# Reading a Minibinder Interface on a Glutamine Amidotransferase

The target is a glutamine amidotransferase from Actinomycetes, possibly one domain of a longer protein. Enzymes of this family take nitrogen from glutamine for use in other reactions.

Target sequence: MPIWADPNLPELAGSIRSGAVVAAVRNGTTGMPYGEGAVAPFRSGEWLFSHNGRVPGWPDSMVKLAEQLPTADLLGLDASVDSALVFALIRHRMAGHTDPEDAVVSVVQDVEAAAPGSRLNLLLTNGTHLIATTWTHSLHVHRTDKSITVASEPFGAETGWTEVPDRTLLVATATTLQLTPMEGPA

The site is built mostly from strands. One runs from I16 to N27, and another lies around T144 to A151, with L48, L130 and F155 nearby. Greasy side chains such as V21, V25 and L130 share the surface with positive charges at R17, R26, R43 and K146.

The binder is a 63-residue minibinder. Its strands 1 and 4 pair, backbone to backbone, with the target's strands.

Starting binder sequence: MKKIIIDIEKLSPDDEKAEIRFEFPDDDESLSIKPGGSIAILSLNDDIRINALSSNGKIKIYQ

The predicted pose of the binder on its target:
């Protein structure tokens, strides 16, 4: 449940402490300056999800992939946007016992095949493990001995950031990091 | 362990105050994201402090 939902109350935010955060500041550009669209990042069970990008030709381009979901899952989408369907596909595959990293990679590949030119920087975390992809947009990593930060830009300090190569799967905990190249559609 | 989602939708292109700041105990460094930015942080401790500022945006925080 949200603590705040409009207006802006920064003093409550300053009292919040956490071991895992997913955050985004979205621009209201591209002809929909406000009021429309999904709440993102998304949450389902213990999973948090964020998508930086777009699926070309949405919703028509995604119809065949959406048919893989039960009707209840389609009716229960968090919002009528491409990112919500991408998250639903990932969740469905995890429910079918696919490991989270394999679910993320296979969804990236399937969406690219269905909608060539997709921008699919995805981020999925349960608070212990973090899975991210680069697929067209930039991504940067900053590590300490007790934490890892994955961000769209090297925010804050000018040093200590490493850019993730494009088309890369990132799997991390607070203390471990693995980068693996992803191939295009199978 | 608490997991936090923060979403700020900037309602006006001219609102330059839509940003989120993160601070760490025992470290003077802070990280902030600005419009168009996204971030995920995992820490072994529950020690990430979260500050958010917006003048015209919608702010939603989930725990």
């Amino acid at each position: 449940m949200p603590i705040w939902a409009d207006p802006n109350l920064p003093e409550l935010a300053g009292s919040i402490r956490s071991g895992a955060v997913v955050a985004a500041v979205r621009n209201g550009t591209t002809g929909m300056p406000y009021g429309e669209g999904a709440v993102a990042p998304f949450r389902s069970g213990e999973w948090l999800f964020s998508h930086n990008g777009r699926v070309p030709g949405w919703p028509d381009s995604m119809v065949k992939l959406a048919e893989q979901l039960p009707t209840a899952d389609l009716l229960g989408l968090d919002a009528s946007v491409d990112s919500a369907l991408v998250f639903a596909l990932i969740r469905h595959r995890m429910a079918g016992h696919t490991d989270p990293e394999d679910a993320v990679v296979s969804v990236v590949q399937d969406v690219e095949a269905a909608a060539p030119g997709s921008r699919l920087n995805l981020l999925l975390t349960n608070g212990t493990h973090l899975i991210a992809t680069t697929w067209t947009h930039s991504l940067h990593v900053h590590r300490t001995d007790k934490s890892i930060t994955v961000a769209s830009e090297p925010f804050g300090a000018e040093t200590g950031w490493t850019e993730v190569p494009d088309r890369t799967l990132l799997v991390a905990t607070a203390t471990t990091l693995q980068l693996t190249p992803m191939e295009g559609p199978a | 362990m608490k997991k936090i989602i923060i979403d700020i939708e900037k309602l006006s292109p001219d609102d330059e105050k839509a940003e989120i700041r993160f601070e760490f105990p025992d470290d003077d460094e802070s990280l902030s994201i600005k419009p168009g930015g996204s971030i995920a942080i995992l820490s072994l401790n529950d020690d990430i402090r979260i500050n958010a500022l917006s003048s015209n945006g919608k702010i939603k925080i989930y725990q």

All structures and effects here are computed from models and interface scores; none is measured. In each question, the parent sequence is the best design so far.

## 1. E9S, A52M and L53F

Q: Is the target predicted to be bound less tightly after the mutations E9S, A52M and L53F?

A: Yes, less tightly, so the parent sequence stays. In the parent, the binder's E9 forms a salt bridge with the target's R26, while L53 packs against P10. Serine has no charge to offer R26, which may explain part of the loss. The variant has no reliable modelled pose, and the three mutations can't be separated.

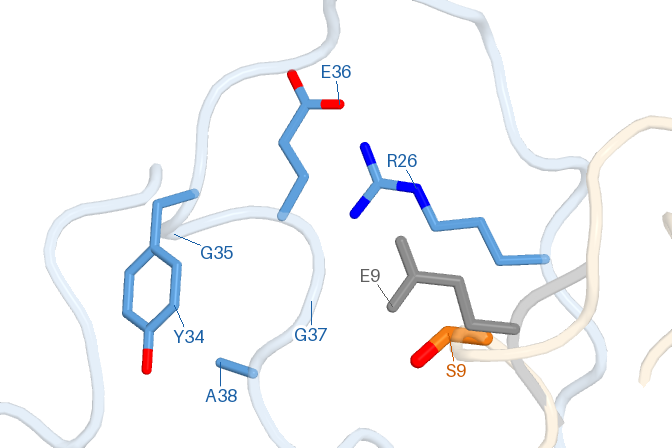
Close-up of E9S, with the old side chain in gray, the new one in orange and target residues, including R26 and Y34, in blue. Only one of the repeated predictions is pictured each time, with dashes for its possible hydrogen bonds; only those that persist from model to model count as bonds in the text.

## 2. Y62N and Q63M

Q: Are Y62N and Q63M expected to increase the affinity of the binder for the target?

A: No; no real change is expected, and the parent sequence stays. Y62 rests on the target's M1 and P2, and N62 loses that contact. Q63 leaves I3, while M63 packs against I16. Perhaps the new greasy contact offsets what is lost.

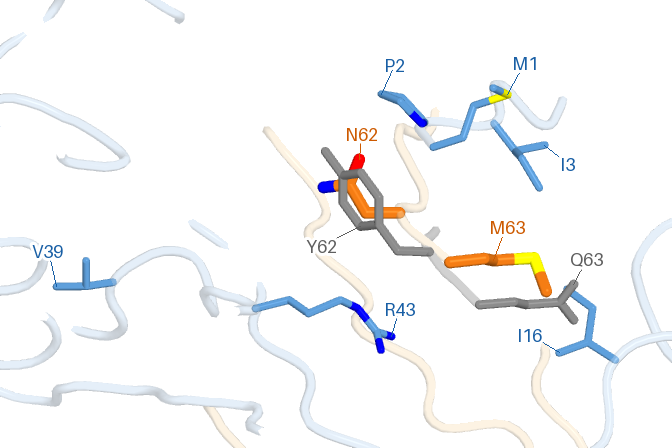
Close-up of Y62N and Q63M beside target residues M1, P2, I3 and I16.

## 3. L31Q, D46E and I59Q

Q: Say we engineer L31Q, D46E and I59Q into the binder. Gain, loss, or no real change in predicted binding?

A: Loss, and the parent sequence stays. L31 packs on the target's T149, whereas Q31 shifts to F155. D46 gives up a hydrogen bond to G19's backbone, and E46 packs on S18 and G19 instead. Position 59 hardly meets the target either way. Trading two greasy side chains for polar ones may cost binding, but no single mutation can be blamed.

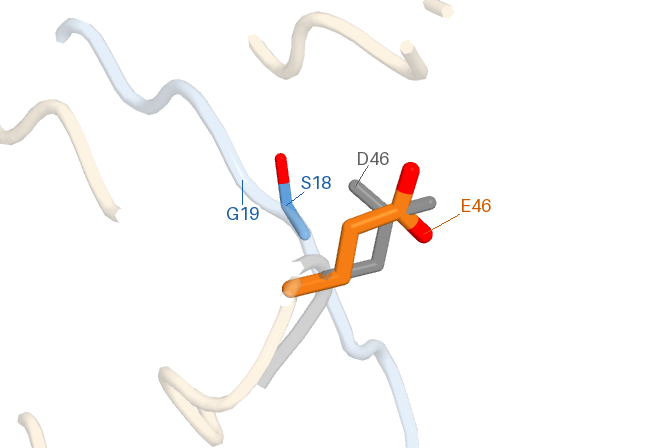
Close-up of D46E beside target residues S18 and G19.

## 4. I5S, D46E and Y62F

Q: I5S, D46E and Y62F: keep or toss, by predicted binding?

A: Either. Predicted binding is about unaffected, and the parent sequence stays. I5 packs on the target's P41, R43 and L48, and the smaller S5 keeps only L48. E46 again touches G19 without the old hydrogen bond, and F62 makes only slight contact. The contacts mostly shrink, so they don't explain why the prediction holds steady.

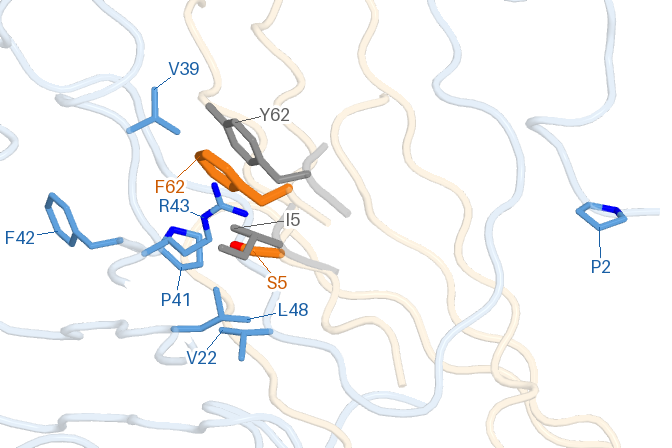
Close-up of I5S and Y62F beside target residues P41, R43 and L48.

## 5. A40E and K58R

Q: Is the target predicted to be bound less tightly after A40E and K58R?

A: Yes, much less tightly; the parent sequence stays. A40 is a small residue on strand 4, packed on the target's L123 and paired with V150. Glutamate is larger and charged, a likely poor match for greasy neighbors. K58 barely meets D6, and arginine keeps its charge, so A40E is the likelier culprit, though this isn't isolated. The variant's own pose is unreliable.

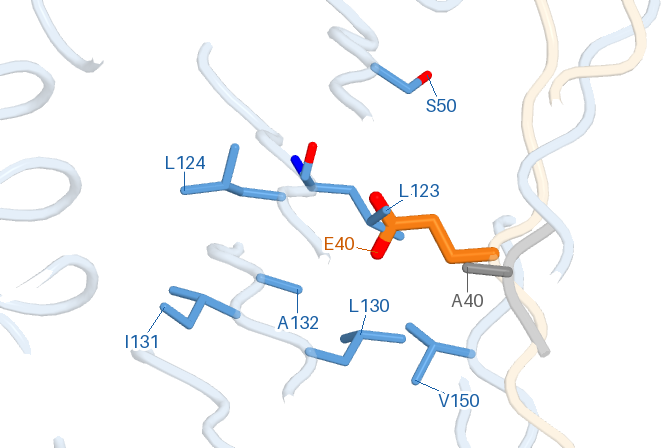
Close-up of A40E, laid onto the earlier design's pose, beside target residues L123, L130 and V150.

## 6. G37N, S43G and I50E

Q: Are G37N, S43G and I50E expected to increase the affinity of the binder for the target?

A: No; a large decrease is expected, and the parent sequence stays. G37 and S43 pair through their backbones with the target's V25 and G19, while I50 packs on I16 and V21. Putting a negative charge against those two greasy residues is a plausible cause. No trustworthy pose shows how the three mutations share the damage.

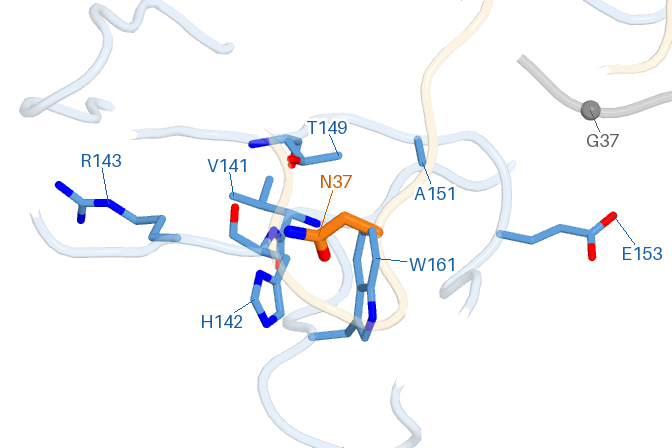
Close-up of G37N, laid onto the earlier design's pose, near target residues T149 and A151.

## 7. L31Q, I39Y and S43Q

Q: Say we engineer L31Q, I39Y and S43Q into the binder. Gain, loss, or no real change in predicted binding?

A: No real change, so the parent sequence stays. Y39 keeps its pairing with the target's A23 and its packing on A23 and A151, but drops T149. Q43 keeps its pairing with G19 and adds S147, while Q31 only grazes F155. The largely preserved contacts may account for the level result.

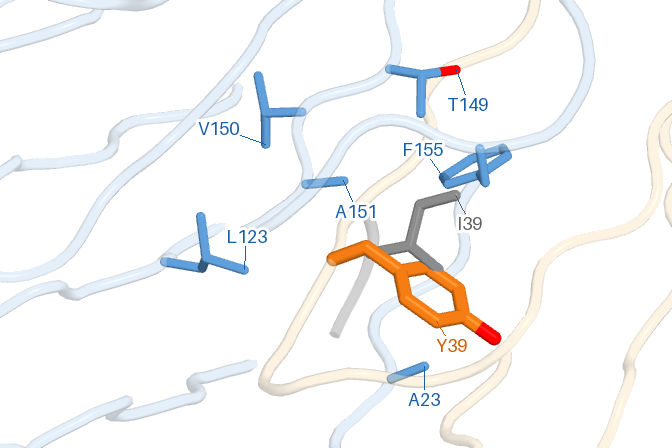
Close-up of I39Y beside target residues A23, T149 and A151.

## 8. D7H and I50W

Q: D7H and I50W: keep or toss, by predicted binding?

A: Either. Predicted binding is about unaffected, and the parent sequence stays. D7 loses its salt bridge with the target's R26, and H7 packs on the target's A40 and P41. W50 leaves I16 and V21 for G14, and its side chain hydrogen-bonds to I16's backbone. New contacts may be paying for the old ones.

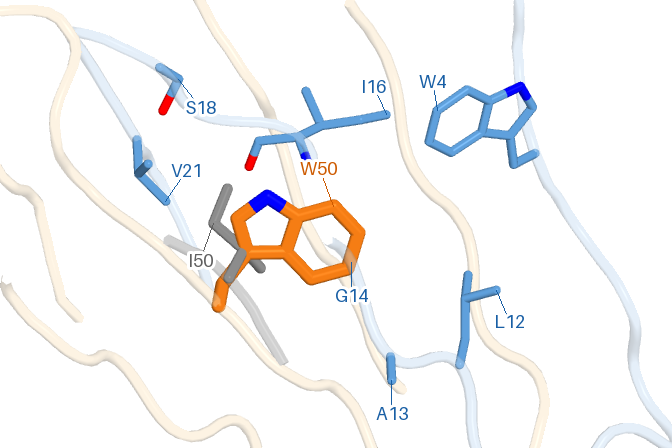
Close-up of I50W beside target residues G14, I16 and V21.

## 9. L42F, N45R and Q63I

Q: Is the target predicted to be bound less tightly after L42F, N45R and Q63I?

A: Yes, less tightly; the parent sequence stays. L42 is deeply engaged, packing on the target's A20, G127, H129, L130, T173 and A174. A bulky phenylalanine ring may not fit where leucine does. N45 and Q63 change too, and the pose is unreliable, so the blame stays shared.

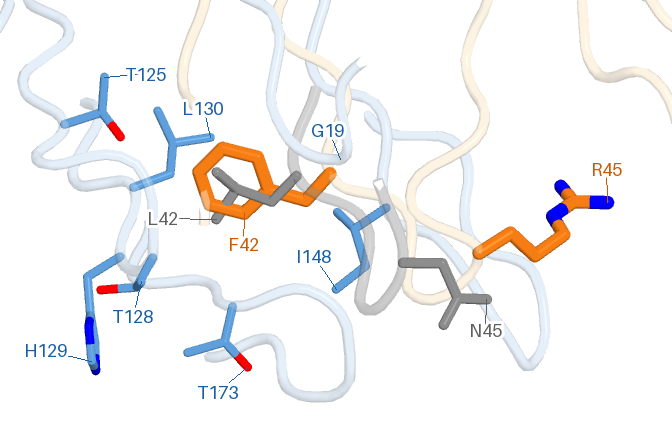
Close-up of L42F and N45R beside target residues G19, H129, L130 and T173.

## 10. I6A and L11K

Q: Are I6A and L11K expected to increase the affinity of the binder for the target?

A: Yes, an increase is expected, and this variant becomes the parent sequence. A6 keeps its backbone pairing with the target's V22 and A24 but gives up I6's packing on A23, which the binder's F22 now touches. Position 11 has little contact before or after. A smaller side chain may relieve crowding at position 6, but the contacts don't prove it.

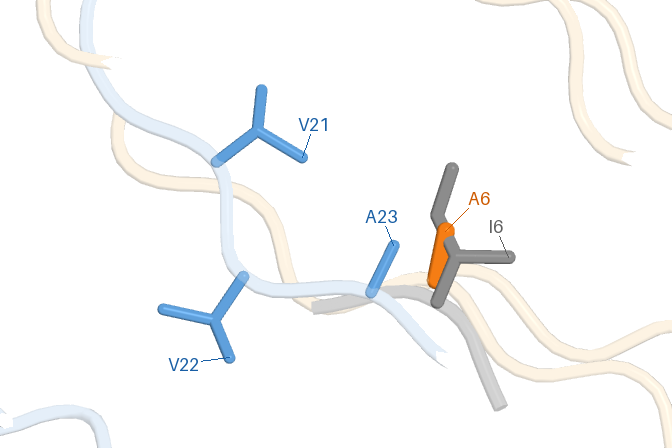
Close-up of I6A beside target residues V22 and A23.

## 11. K3I, I5L and K10L

Q: Say we engineer K3I, I5L and K10L into the binder. Gain, loss, or no real change in predicted binding?

A: Gain, and this variant becomes the parent sequence. K3 sits near the like-charged R43 of the target; I3 instead packs on A20, V21, V22, L48 and T125 to G127. L10 adds packing on V25, R26 and N27, while L5 swaps some neighbors for V22. Replacing two lysines with greasy side chains probably suits this surface, though the three mutations arrive together.

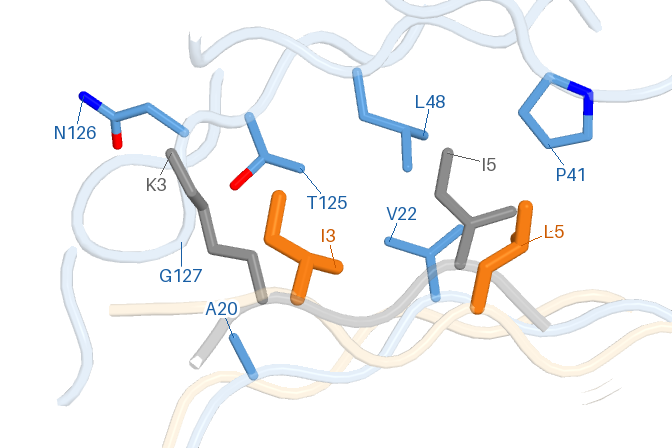
Close-up of K3I and I5L beside target residues A20, V22, L48 and N126.

## 12. A6I and L10K

Q: A6I and L10K: keep or toss, by predicted binding?

A: Toss; predicted binding worsens greatly, and the parent sequence stays. Both mutations restore starting residues. I6 regains packing on the target's A23. K10 loses V25 and R26 but hydrogen-bonds to N27. Lysine's positive charge near R26 may hurt, yet the contacts don't account for so large a drop.

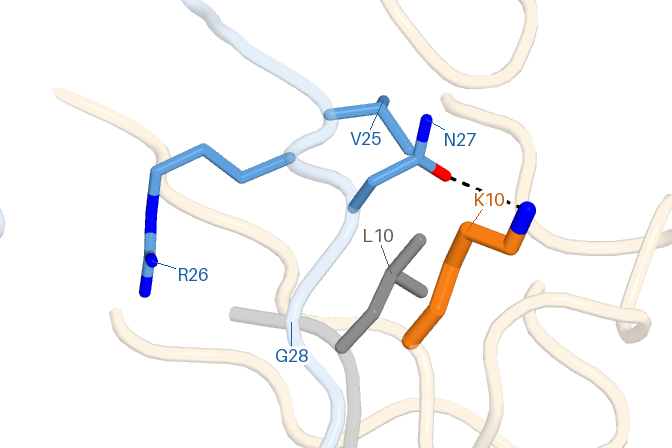
Close-up of L10K beside target residues V25, R26 and N27.

## 13. I4T and Y62E

Q: Is the target predicted to be bound less tightly after I4T and Y62E?

A: No, more tightly, and this variant becomes the parent sequence. I4 packs on the target's I16 and S18. T4 gives up that packing, hydrogen-bonds with S18, and keeps its pairing with A20 and V22. Polar threonine probably suits polar serine. E62 only grazes R43, so its share is unclear.

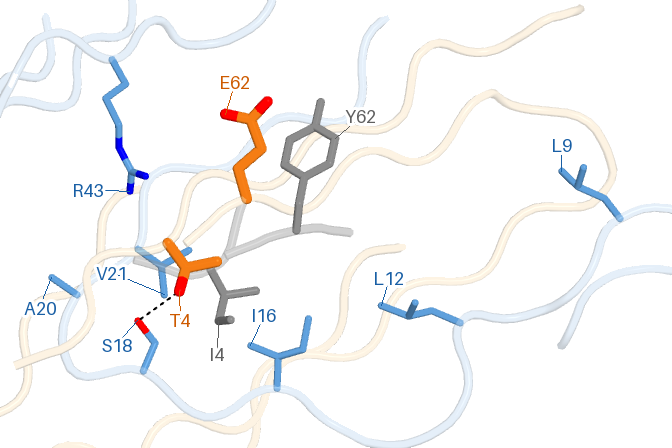
Close-up of I4T and Y62E beside target residues I16, S18, A20 and R43.

## 14. A40Q and Q63W

Q: Are A40Q and Q63W expected to increase the affinity of the binder for the target?

A: No; a large decrease is expected, and the parent sequence stays. A40 packs on the target's L130 and pairs with V150. Q63 packs on I16 and hydrogen-bonds to R17's backbone. A longer, polar side chain at position 40 probably fits poorly, but W63 could contribute, and the pose is unreliable.

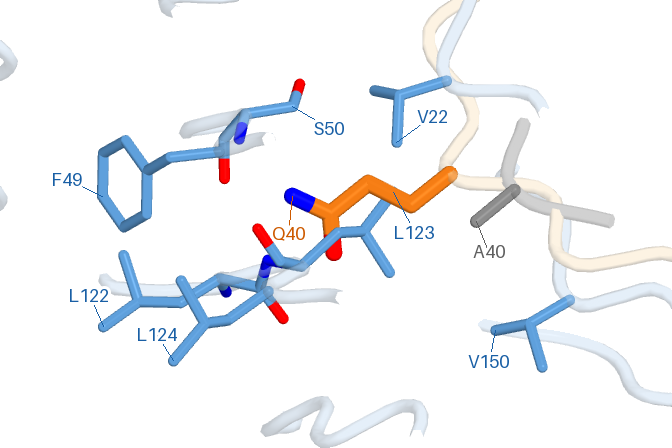
Close-up of A40Q, laid onto the earlier design's pose, beside target residues L123 and V150.

## 15. T4I and I33Y

Q: Say we engineer T4I and I33Y into the binder. Gain, loss, or no real change in predicted binding?

A: Loss, and a large one; the parent sequence stays. I4 packs on the target's I16 and S18 again but loses the hydrogen bonds with S18. Y33 keeps V25 and loses A23, A24 and F155. Less greasy packing at 33 and a lost polar match at 4 may both matter; their shares are unknown.

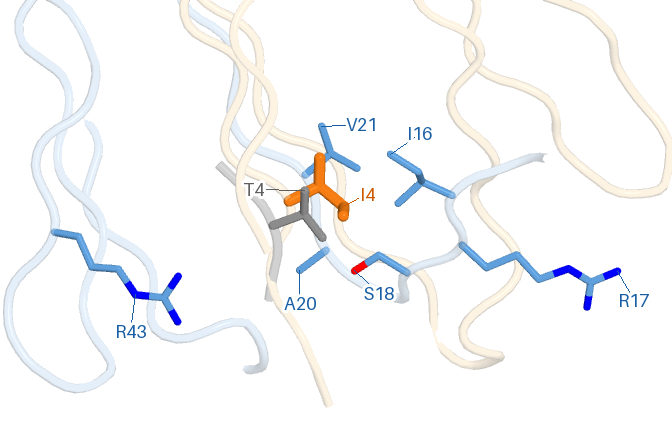
Close-up of T4I beside target residues I16, S18 and A20.

## The final design

The best design is the variant from section 13, predicted to bind far better than the start. It carries K3I, I4T, I5L, I6A, K10L, L11K and Y62E.

Final binder sequence: MKITLADIELKSPDDEKAEIRFEFPDDDESLSIKPGGSIAILSLNDDIRINALSSNGKIKIEQ

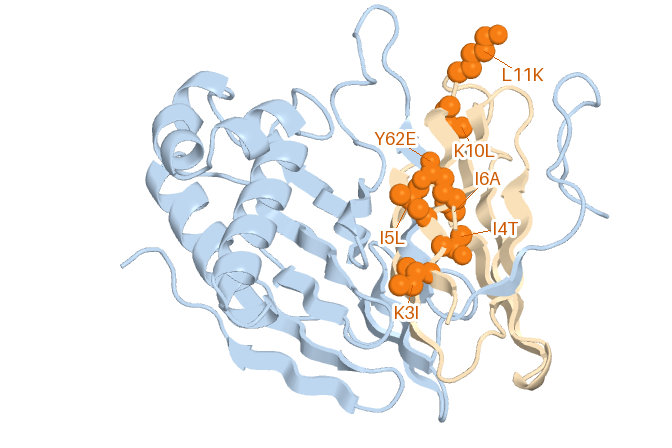
The whole final complex, with the target in pale blue, the binder in pale orange and the side chains that differ from the start as orange spheres.

## What this target wants from a binder

The predictions favor a strand 1 that alternates its chemistry to match the target. Greasy residues seem to suit positions 3 and 10, threonine suits 4 beside S18, and small alanine suits 6. Restoring the old residues at 4, 6 and 10 coincides with large predicted losses, though always in pairs. Position 5 accepts leucine, and even serine is tolerated in one combination. E9 is worth keeping for R26; D7 also pairs with R26, but histidine there costs nothing visible alongside I50W.

On strand 4, the predictions favor small, nonpolar alanine at 40: both glutamate and glutamine accompany large losses. Leucine at 42 fills a broad greasy patch and is best left alone. Isoleucine at 33 also looks valuable, while 39 tolerates tyrosine. At 50, tryptophan is tolerated but glutamate appears in a failing set, so charge is the thing to avoid there. Position 62, at the edge, is forgiving.